# Side-chain substitutions in a minibinder against a nucleotidyltransferase

The surface that the binder covers is formed by helices, strands and loops of a nucleotidyltransferase from the Terrabacteria group. It mixes acidic and basic side chains with hydrophobic ones.

Target sequence: MVEPTVFKIIQDYLATVRQSGLHVSKAILYGSYARGEAHIDSDIDILVIAAEFDKPPERGRVDLLWALRARTDSRIEPLPVGERQWQEDNTSMIIEIARREGQEIPLPVAA

Starting binder, 84 residues: QKIIRKLAWLLDKKTGKEQPFSVKIRRLPGGRFAFFIRNVYFPDARSPDDPEDVTEEELRQRLREYVSEEDAERAADELLAALQ

Here is the predicted structure of the unmutated complex.
Amino acid sequence: MVEPTVFKIIQDYLATVRQSGLHVSKAILYGSYARGEAHIDSDIDILVIAAEFDKPPERGRVDLLWALRARTDSRIEPLPVGERQWQEDNTSMIIEIARREGQEIPLPVAA
Amino acid sequence: QKIIRKLAWLLDKKTGKEQPFSVKIRRLPGGRFAFFIRNVYFPDARSPDDPEDVTEEELRQRLREYVSEEDAERAADELLAALQ
């Protein structure tokens, strides 16, 4: 179960990312926060799934994804994942963990 | 207590492509510091530079400890520079 404060932090981050122009289609919380085992200063581990990440991602987009943490919470550790990669990649241990144990975070709705 | 998290780009000499690495400077129990580095695209749980859900105790067993946040950050920067 995701603590409400952490849930809001993630949604605020995703809203900021989408406002920057990235076409996020899905976000998956994984790791210790997803398992209810987080400690003080644990990473908030998020898969950010977007079509822009199916091609070799432009360095600027990955930099932006990381830079936007500063507007919400520096504990966020985003993992850029392509849409095809999310559906088809069987080689990444983190993606497999997220499929098995991750919690999908509803994308923020435009007002 | 603040953890420094930053992104660095390293050239993979085998492929000629840059790859992003997460660098974290963490405060350990007892007031000492450590850093670790994780490949953002391909985090490997077995790499000492790339722990996913490793406990803080396990991190201390695998990482060099530093007495200050600035010392840990400098060491991480030196390691990244040496890898380029």

All structures and effects on binding described here are computed predictions, not laboratory measurements. The starting binder has no reliable placement on the target. Each mutant is made from the running best and replaces it only if it ranks better. Substitutions are always in the binder, and target residues are labelled as such.

## 1. A45→G and D53→Q

With A45→G and D53→Q, predicted binding is greatly improved. The binder now takes a defined position, with loop residue G45 just grazing target M93 and I94, while Q53, in the fourth strand, makes no lasting contact. Glycine may let the loop adopt a shape that suits the surface, but the two effects cannot be separated here. Both substitutions are carried forward in the running best.

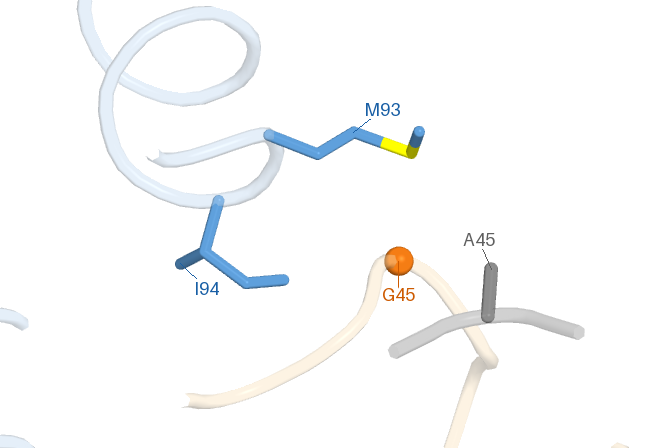
A45→G beside target M93 and I94, with the old side chain in gray, the new one in orange and target residues in blue. The close-ups each come from a single predicted structure, whose polar contacts are dashed; only those that persist from model to model count as bonds in the text.

## 2. L11→R and F33→Y

L11→R with F33→Y leaves predicted binding essentially unchanged. These positions, in the first and third strands, do not engage the target before or after, which probably explains why an added charge and hydroxyl are tolerated. Neither substitution is kept.

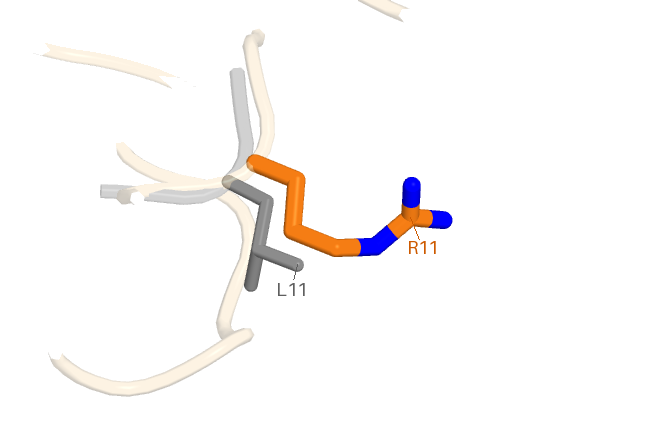
L11→R, with no target residue near enough to draw.

## 3. K17→R and Q53→D

The mutant carrying K17→R and Q53→D ranks far worse. It can no longer be placed reliably, although neither K17, in the second strand, nor Q53 has a steady contact in the running best. The contacts do not explain this result.

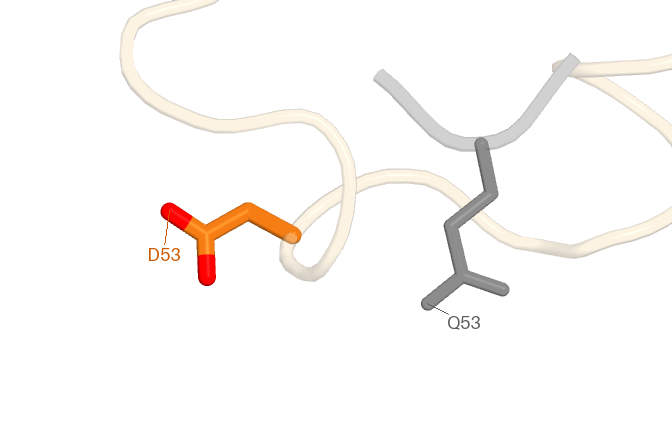
Q53→D, overlaid on the earlier design's pose, with no target residue in range.

## 4. E18→D and R38→V

The predicted effect of E18→D and R38→V is strongly negative. E18, in the second strand, forms a salt bridge with target R59 that the shorter aspartate does not keep. R38, in the third strand, pairs with target D45 and E77, whereas valine only rests against target I94. Binder R26 also loses its salt bridge to target D41. New contacts from binder P43 and P48 apparently do not make up for the missing charge pairs.

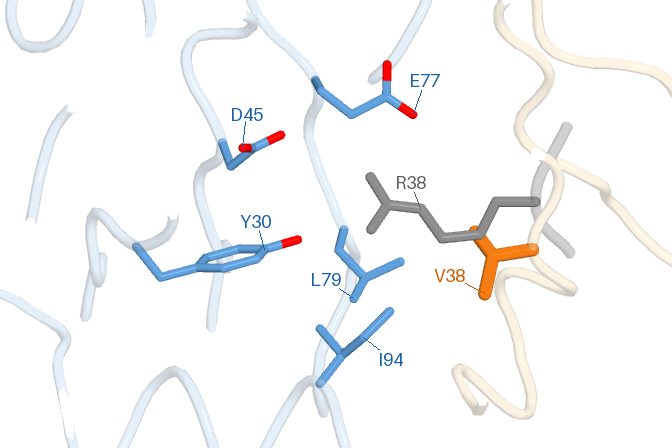
R38→V among target Y30, D45, E77, L79 and I94.

## 5. R38→I and Y41→V

R38→I with Y41→V sharply reduces predicted binding. Isoleucine, like valine, trades the salt bridges of R38 for contact with target I94, suggesting that a hydrophobic side chain is a poor match beside these carboxylates. In the following loop, Y41 lies against target P57 and V62, but the smaller valine reaches only the proline.

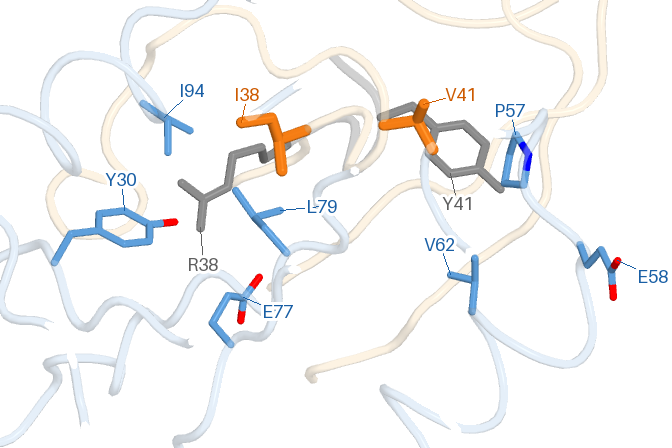
R38→I and Y41→V with target Y30, P57, V62, E77, L79 and I94.

## 6. V40→F and P48→L

Combining V40→F and P48→L gives a mutant that ranks much worse. At these loop positions, phenylalanine keeps valine's contact with target W66 but exchanges target P80 for L79, and leucine loses proline's contact with target D43. The binder shifts, and its R5, K24 and R26 all let go of target D41. The larger side chains may not fit the original arrangement.

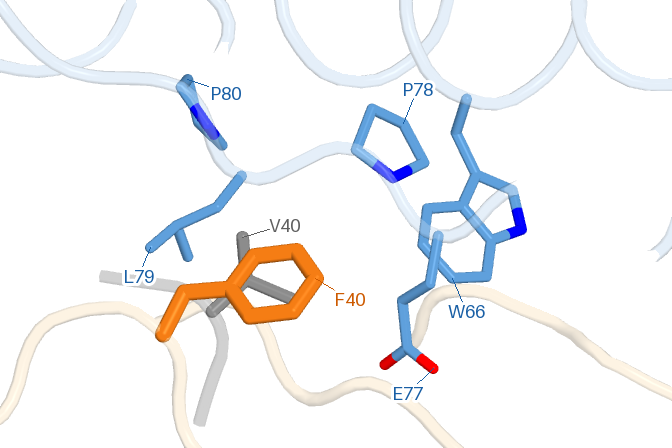
V40→F near target W66, E77, P78, L79 and P80.

## 7. L7→M and D49→E

Predicted binding is reduced by L7→M and D49→E. Methionine, in the first strand, preserves leucine's packing against target V62 and W66. Loop residue E49 retains the hydrogen bonds to target S32, S42 and the D43 backbone, but approaches the like charge of target D45. Binder K24 loses its hydrogen bond to the target D41 backbone. With so much preserved, the cause is uncertain.

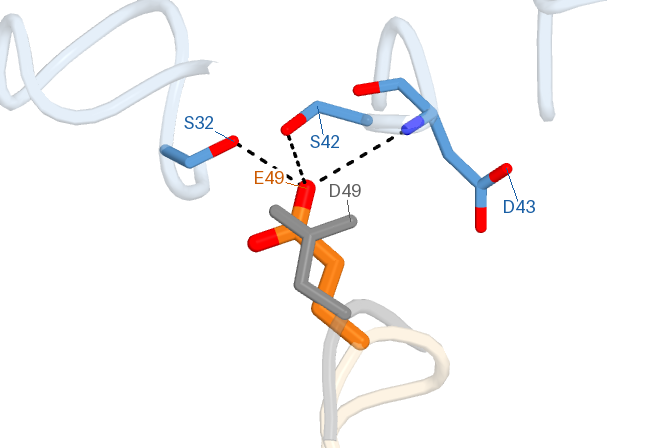
D49→E beside target S32, S42 and D43.

## 8. R26→Q and D44→F

R26→Q and D44→F together have a large negative predicted effect. Neutral glutamine, in the second strand, gives up the salt bridge to target D41. In the loop, D44 only brushes target I94, whereas phenylalanine settles against target R84, Q85, E88 and D89. The binder moves, and its R5 and K24 lose their hydrogen bonds to the target D41 backbone. The new, largely polar patch seems a poor exchange.

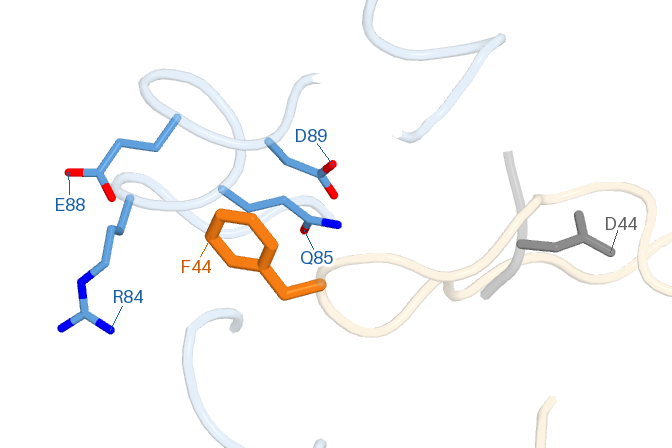
D44→F near target R84, Q85, E88 and D89, with the old binder overlaid on the new pose.

## 9. R5→Y and P43→L

With R5→Y and P43→L, the binder ranks far worse. R5, in the first strand, hydrogen-bonds to the target D41 backbone, forms a salt bridge with target D43 and lies against target R75. Tyrosine keeps none of this, plausibly because it lacks arginine's charge and flexible reach. Leucine retains the contact of loop residue P43 with target I94, but not with target L79. The binder repositions, bringing its K2 to target D43.

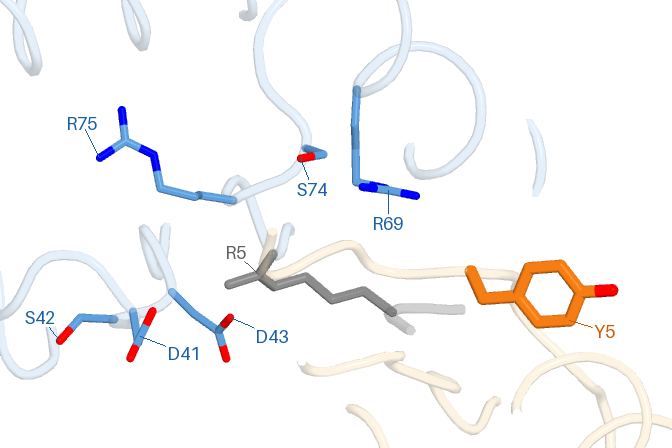
R5→Y with target D41, S42, D43, R69, S74 and R75.

## 10. K6→L and W9→E

K6→L and W9→E, both in the first strand, greatly reduce predicted binding. K6 has only a glancing contact with target W66, and leucine has no steady one. W9 covers target R59 and V62 and hydrogen-bonds to target D63, while glutamate merely grazes the arginine. Binder L7 and P20 also leave target V62, and binder E18 loses its salt bridge. The broad indole ring probably supports this whole patch, though its effect is not isolated.

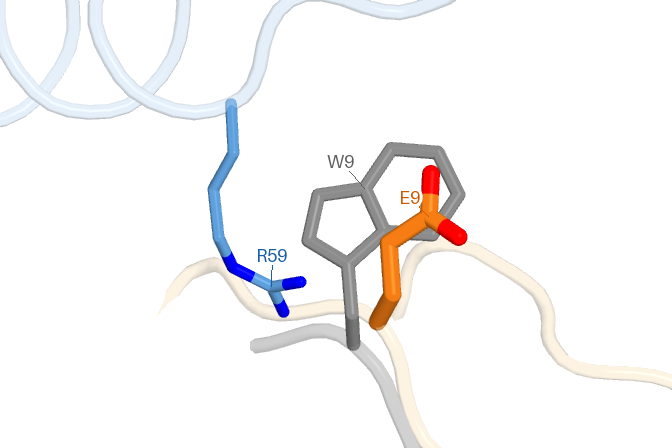
W9→E beside target R59, with the old binder overlaid on the new pose.

## 11. L7→I and R26→Q

The mutant with L7→I and R26→Q ranks much worse. No dependable placement remains. Isoleucine branches closer to the backbone than leucine and may fit less well against target V62 and W66, while glutamine again removes the charge that pairs with target D41. Either could be responsible.

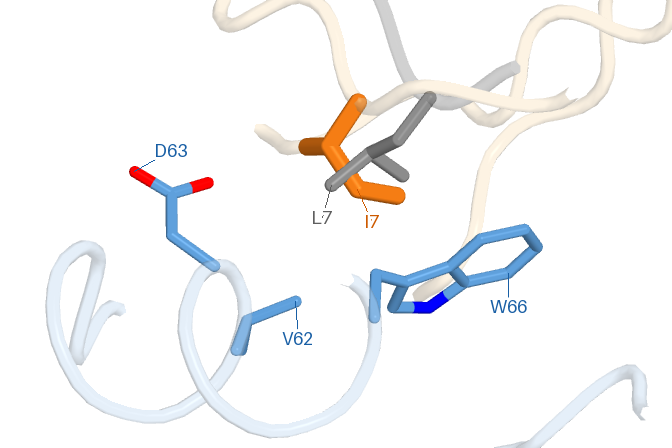
L7→I near target V62, D63 and W66.

## 12. R5→Q and W9→Q

For R5→Q with W9→Q, the predicted effect is strongly negative. The binder's position on the target becomes uncertain. Glutamine can form hydrogen bonds, but it offers neither the charge of R5 for target D43 nor the ring of W9 for target R59 and V62, which likely weakens both sites.

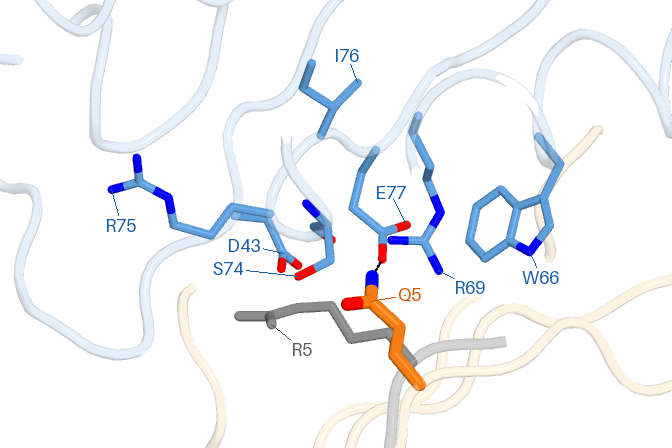
R5→Q among target D43, W66, R69, S74, R75 and E77.

## 13. R5→D and R38→M

Predicted binding falls steeply with R5→D and R38→M. Aspartate gains a salt bridge with target R69 but sits near the like charges of target D43 and E77. Methionine touches target I94 instead of pairing with target D45 and E77, and binder I3, K24 and R26 lose contacts with target D41. Removing both positive charges appears to suit this acidic area poorly.

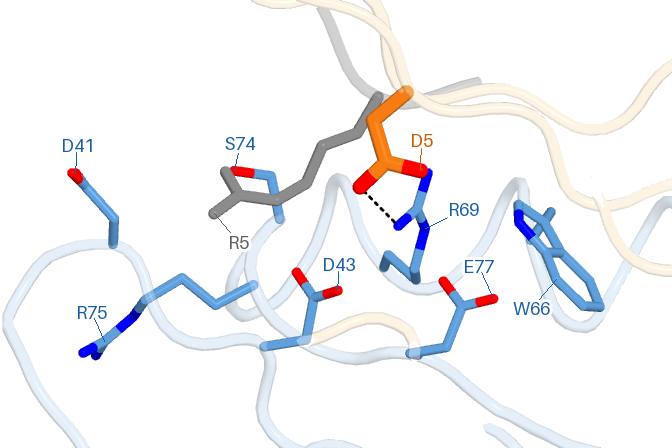
R5→D with target D41, D43, R69, R75 and E77.

## 14. E18→R and P43→E

E18→R with P43→E ranks far worse. Arginine cannot replace the salt bridge of E18 with target R59 and makes no steady contact. Glutamate stays beside target I94 but loses target L79, placing a charge at a hydrophobic spot. Binder Y41 also loses target V62. As with leucine at position 43, proline's compact ring may be missed.

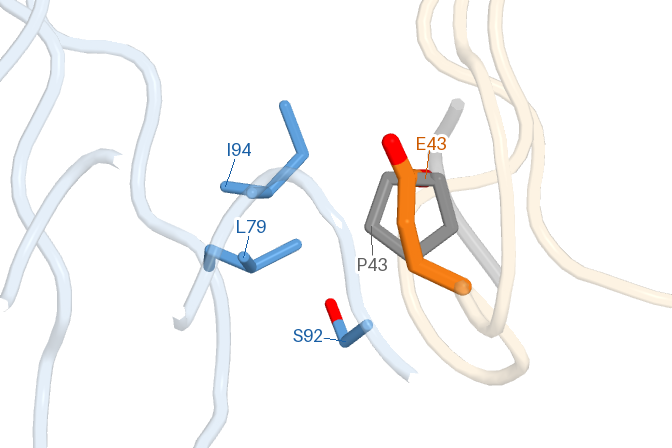
P43→E near target L79, S92 and I94.

## 15. R26→Y and Y41→F

R26→Y and Y41→F cause a large reduction in predicted binding. The mutant has no reliable position on the target. Tyrosine at position 26 cannot form the salt bridge to target D41, while phenylalanine retains the kind of ring that meets target P57 and V62. The lost charge is the more obvious suspect, but the missing hydroxyl could also matter.

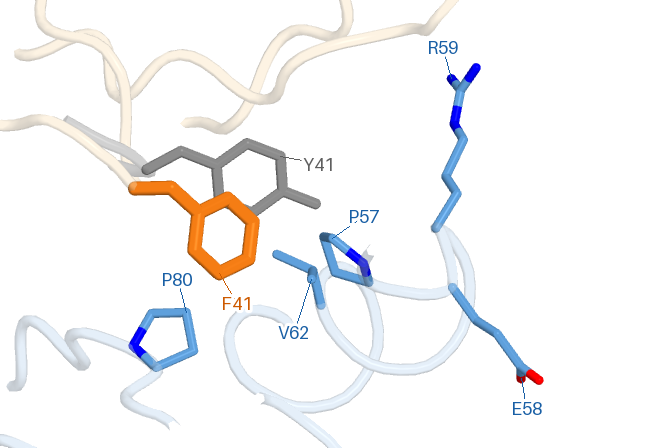
Y41→F with target P57, E58, R59, V62 and P80.

## 16. L7→E and P48→S

The predicted effect of L7→E and P48→S is markedly negative. Glutamate still touches target W66, but loses target V62 and brings a negative charge close to target D63. Serine replaces proline's packing against target D43 with a hydrogen bond, which apparently cannot offset the lost hydrophobic contact and the likely repulsion.

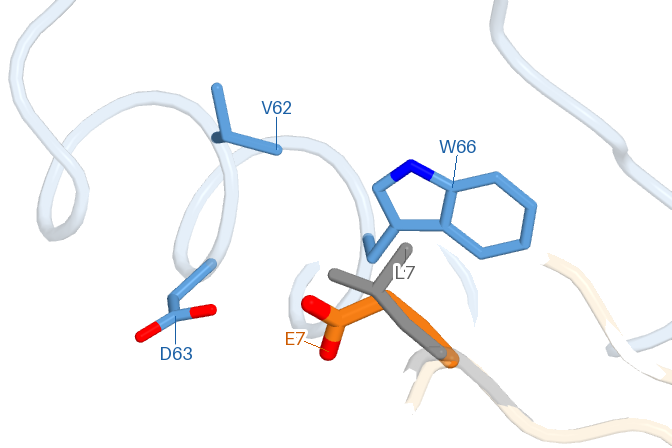
L7→E beside target V62, D63 and W66.

## 17. P51→T and Q53→D

With P51→T and Q53→D, predicted binding is improved. Neither position holds a contact with the target before or after. Nearby, binder P48 gains contact with target E77, and binder D49 moves close to the like charge of target D45. Replacing the loop proline may let this segment settle differently, though the contacts do not establish a cause. D53 also occurs in mutant 3, so its effect may depend on the accompanying substitution. This mutant becomes the running best.

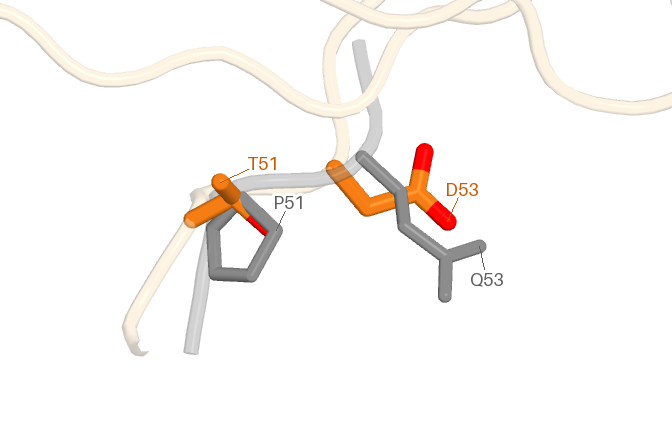
P51→T and Q53→D, with no target residue close enough to show.

## 18. L7→Q and P48→V

The mutant combining L7→Q and P48→V ranks far worse. Glutamine keeps target W66 but loses target V62, and valine loses proline's contacts with target D43 and E77. Hydrogen bonds from binder R5 to target R69 and from binder K24 to target D41 also disappear. Leucine and proline again seem to fit more closely than their replacements.

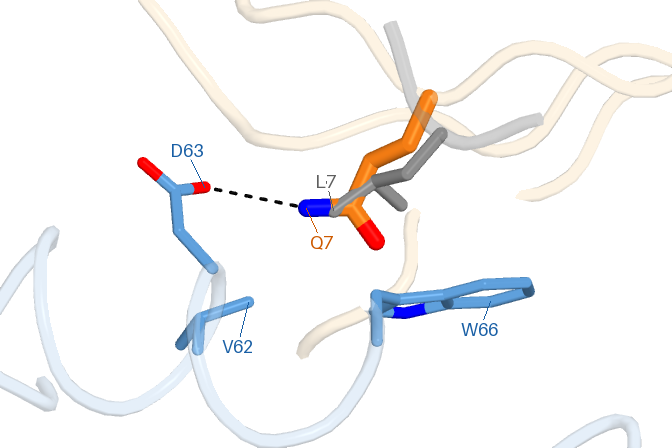
L7→Q next to target V62, D63 and W66.

## The resulting design and what the target favors

Mutant 17 is the overall best, ranking far better than the start with a confidently predicted interface. Because position 53 returns to aspartate, it differs from the start only by A45→G and P51→T.

Final binder: QKIIRKLAWLLDKKTGKEQPFSVKIRRLPGGRFAFFIRNVYFPDGRSPDDTEDVTEEELRQRLREYVSEEDAERAADELLAALQ

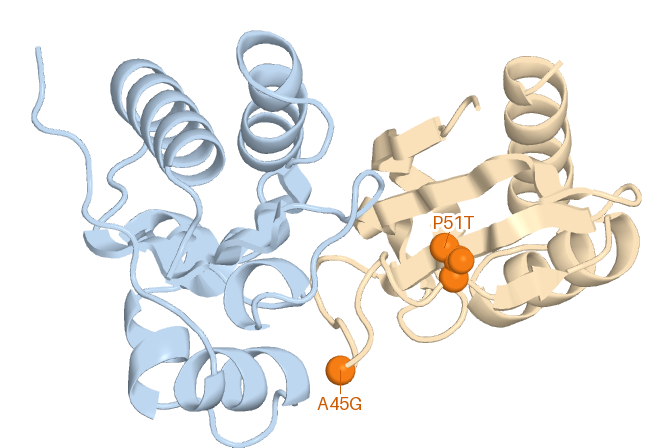
The final complex, with the target in pale blue, the binder in pale orange and side chains that differ from the start as orange spheres.

Substitutions are made in pairs, so preferences at single positions are inferences. The predictions favor long, positive side chains facing the target's acidic residues: binder R5 and K24 at target D41 and D43, and binder R38 at target E77. Binder R26 also appears worth keeping, although its salt bridge is not among the final contacts. Target R59 favors an acid with the reach of binder E18.

The hydrophobic area around target V62 and W66 favors leucine at binder position 7 and tryptophan at 9, supported by binder P20, V40 and Y41. In the loop, the predictions favor glycine at 45, proline at 43 against target L79 and I94, proline at 48 against target D43 and E77, and aspartate at 49 for hydrogen bonding to target S32.

They disfavor neutralizing or reversing the paired charges, putting polar residues at binder positions 7 and 9, and adding bulk to the contacting loop. Even conservative substitutions at this interface appear in mutants with reduced predicted binding.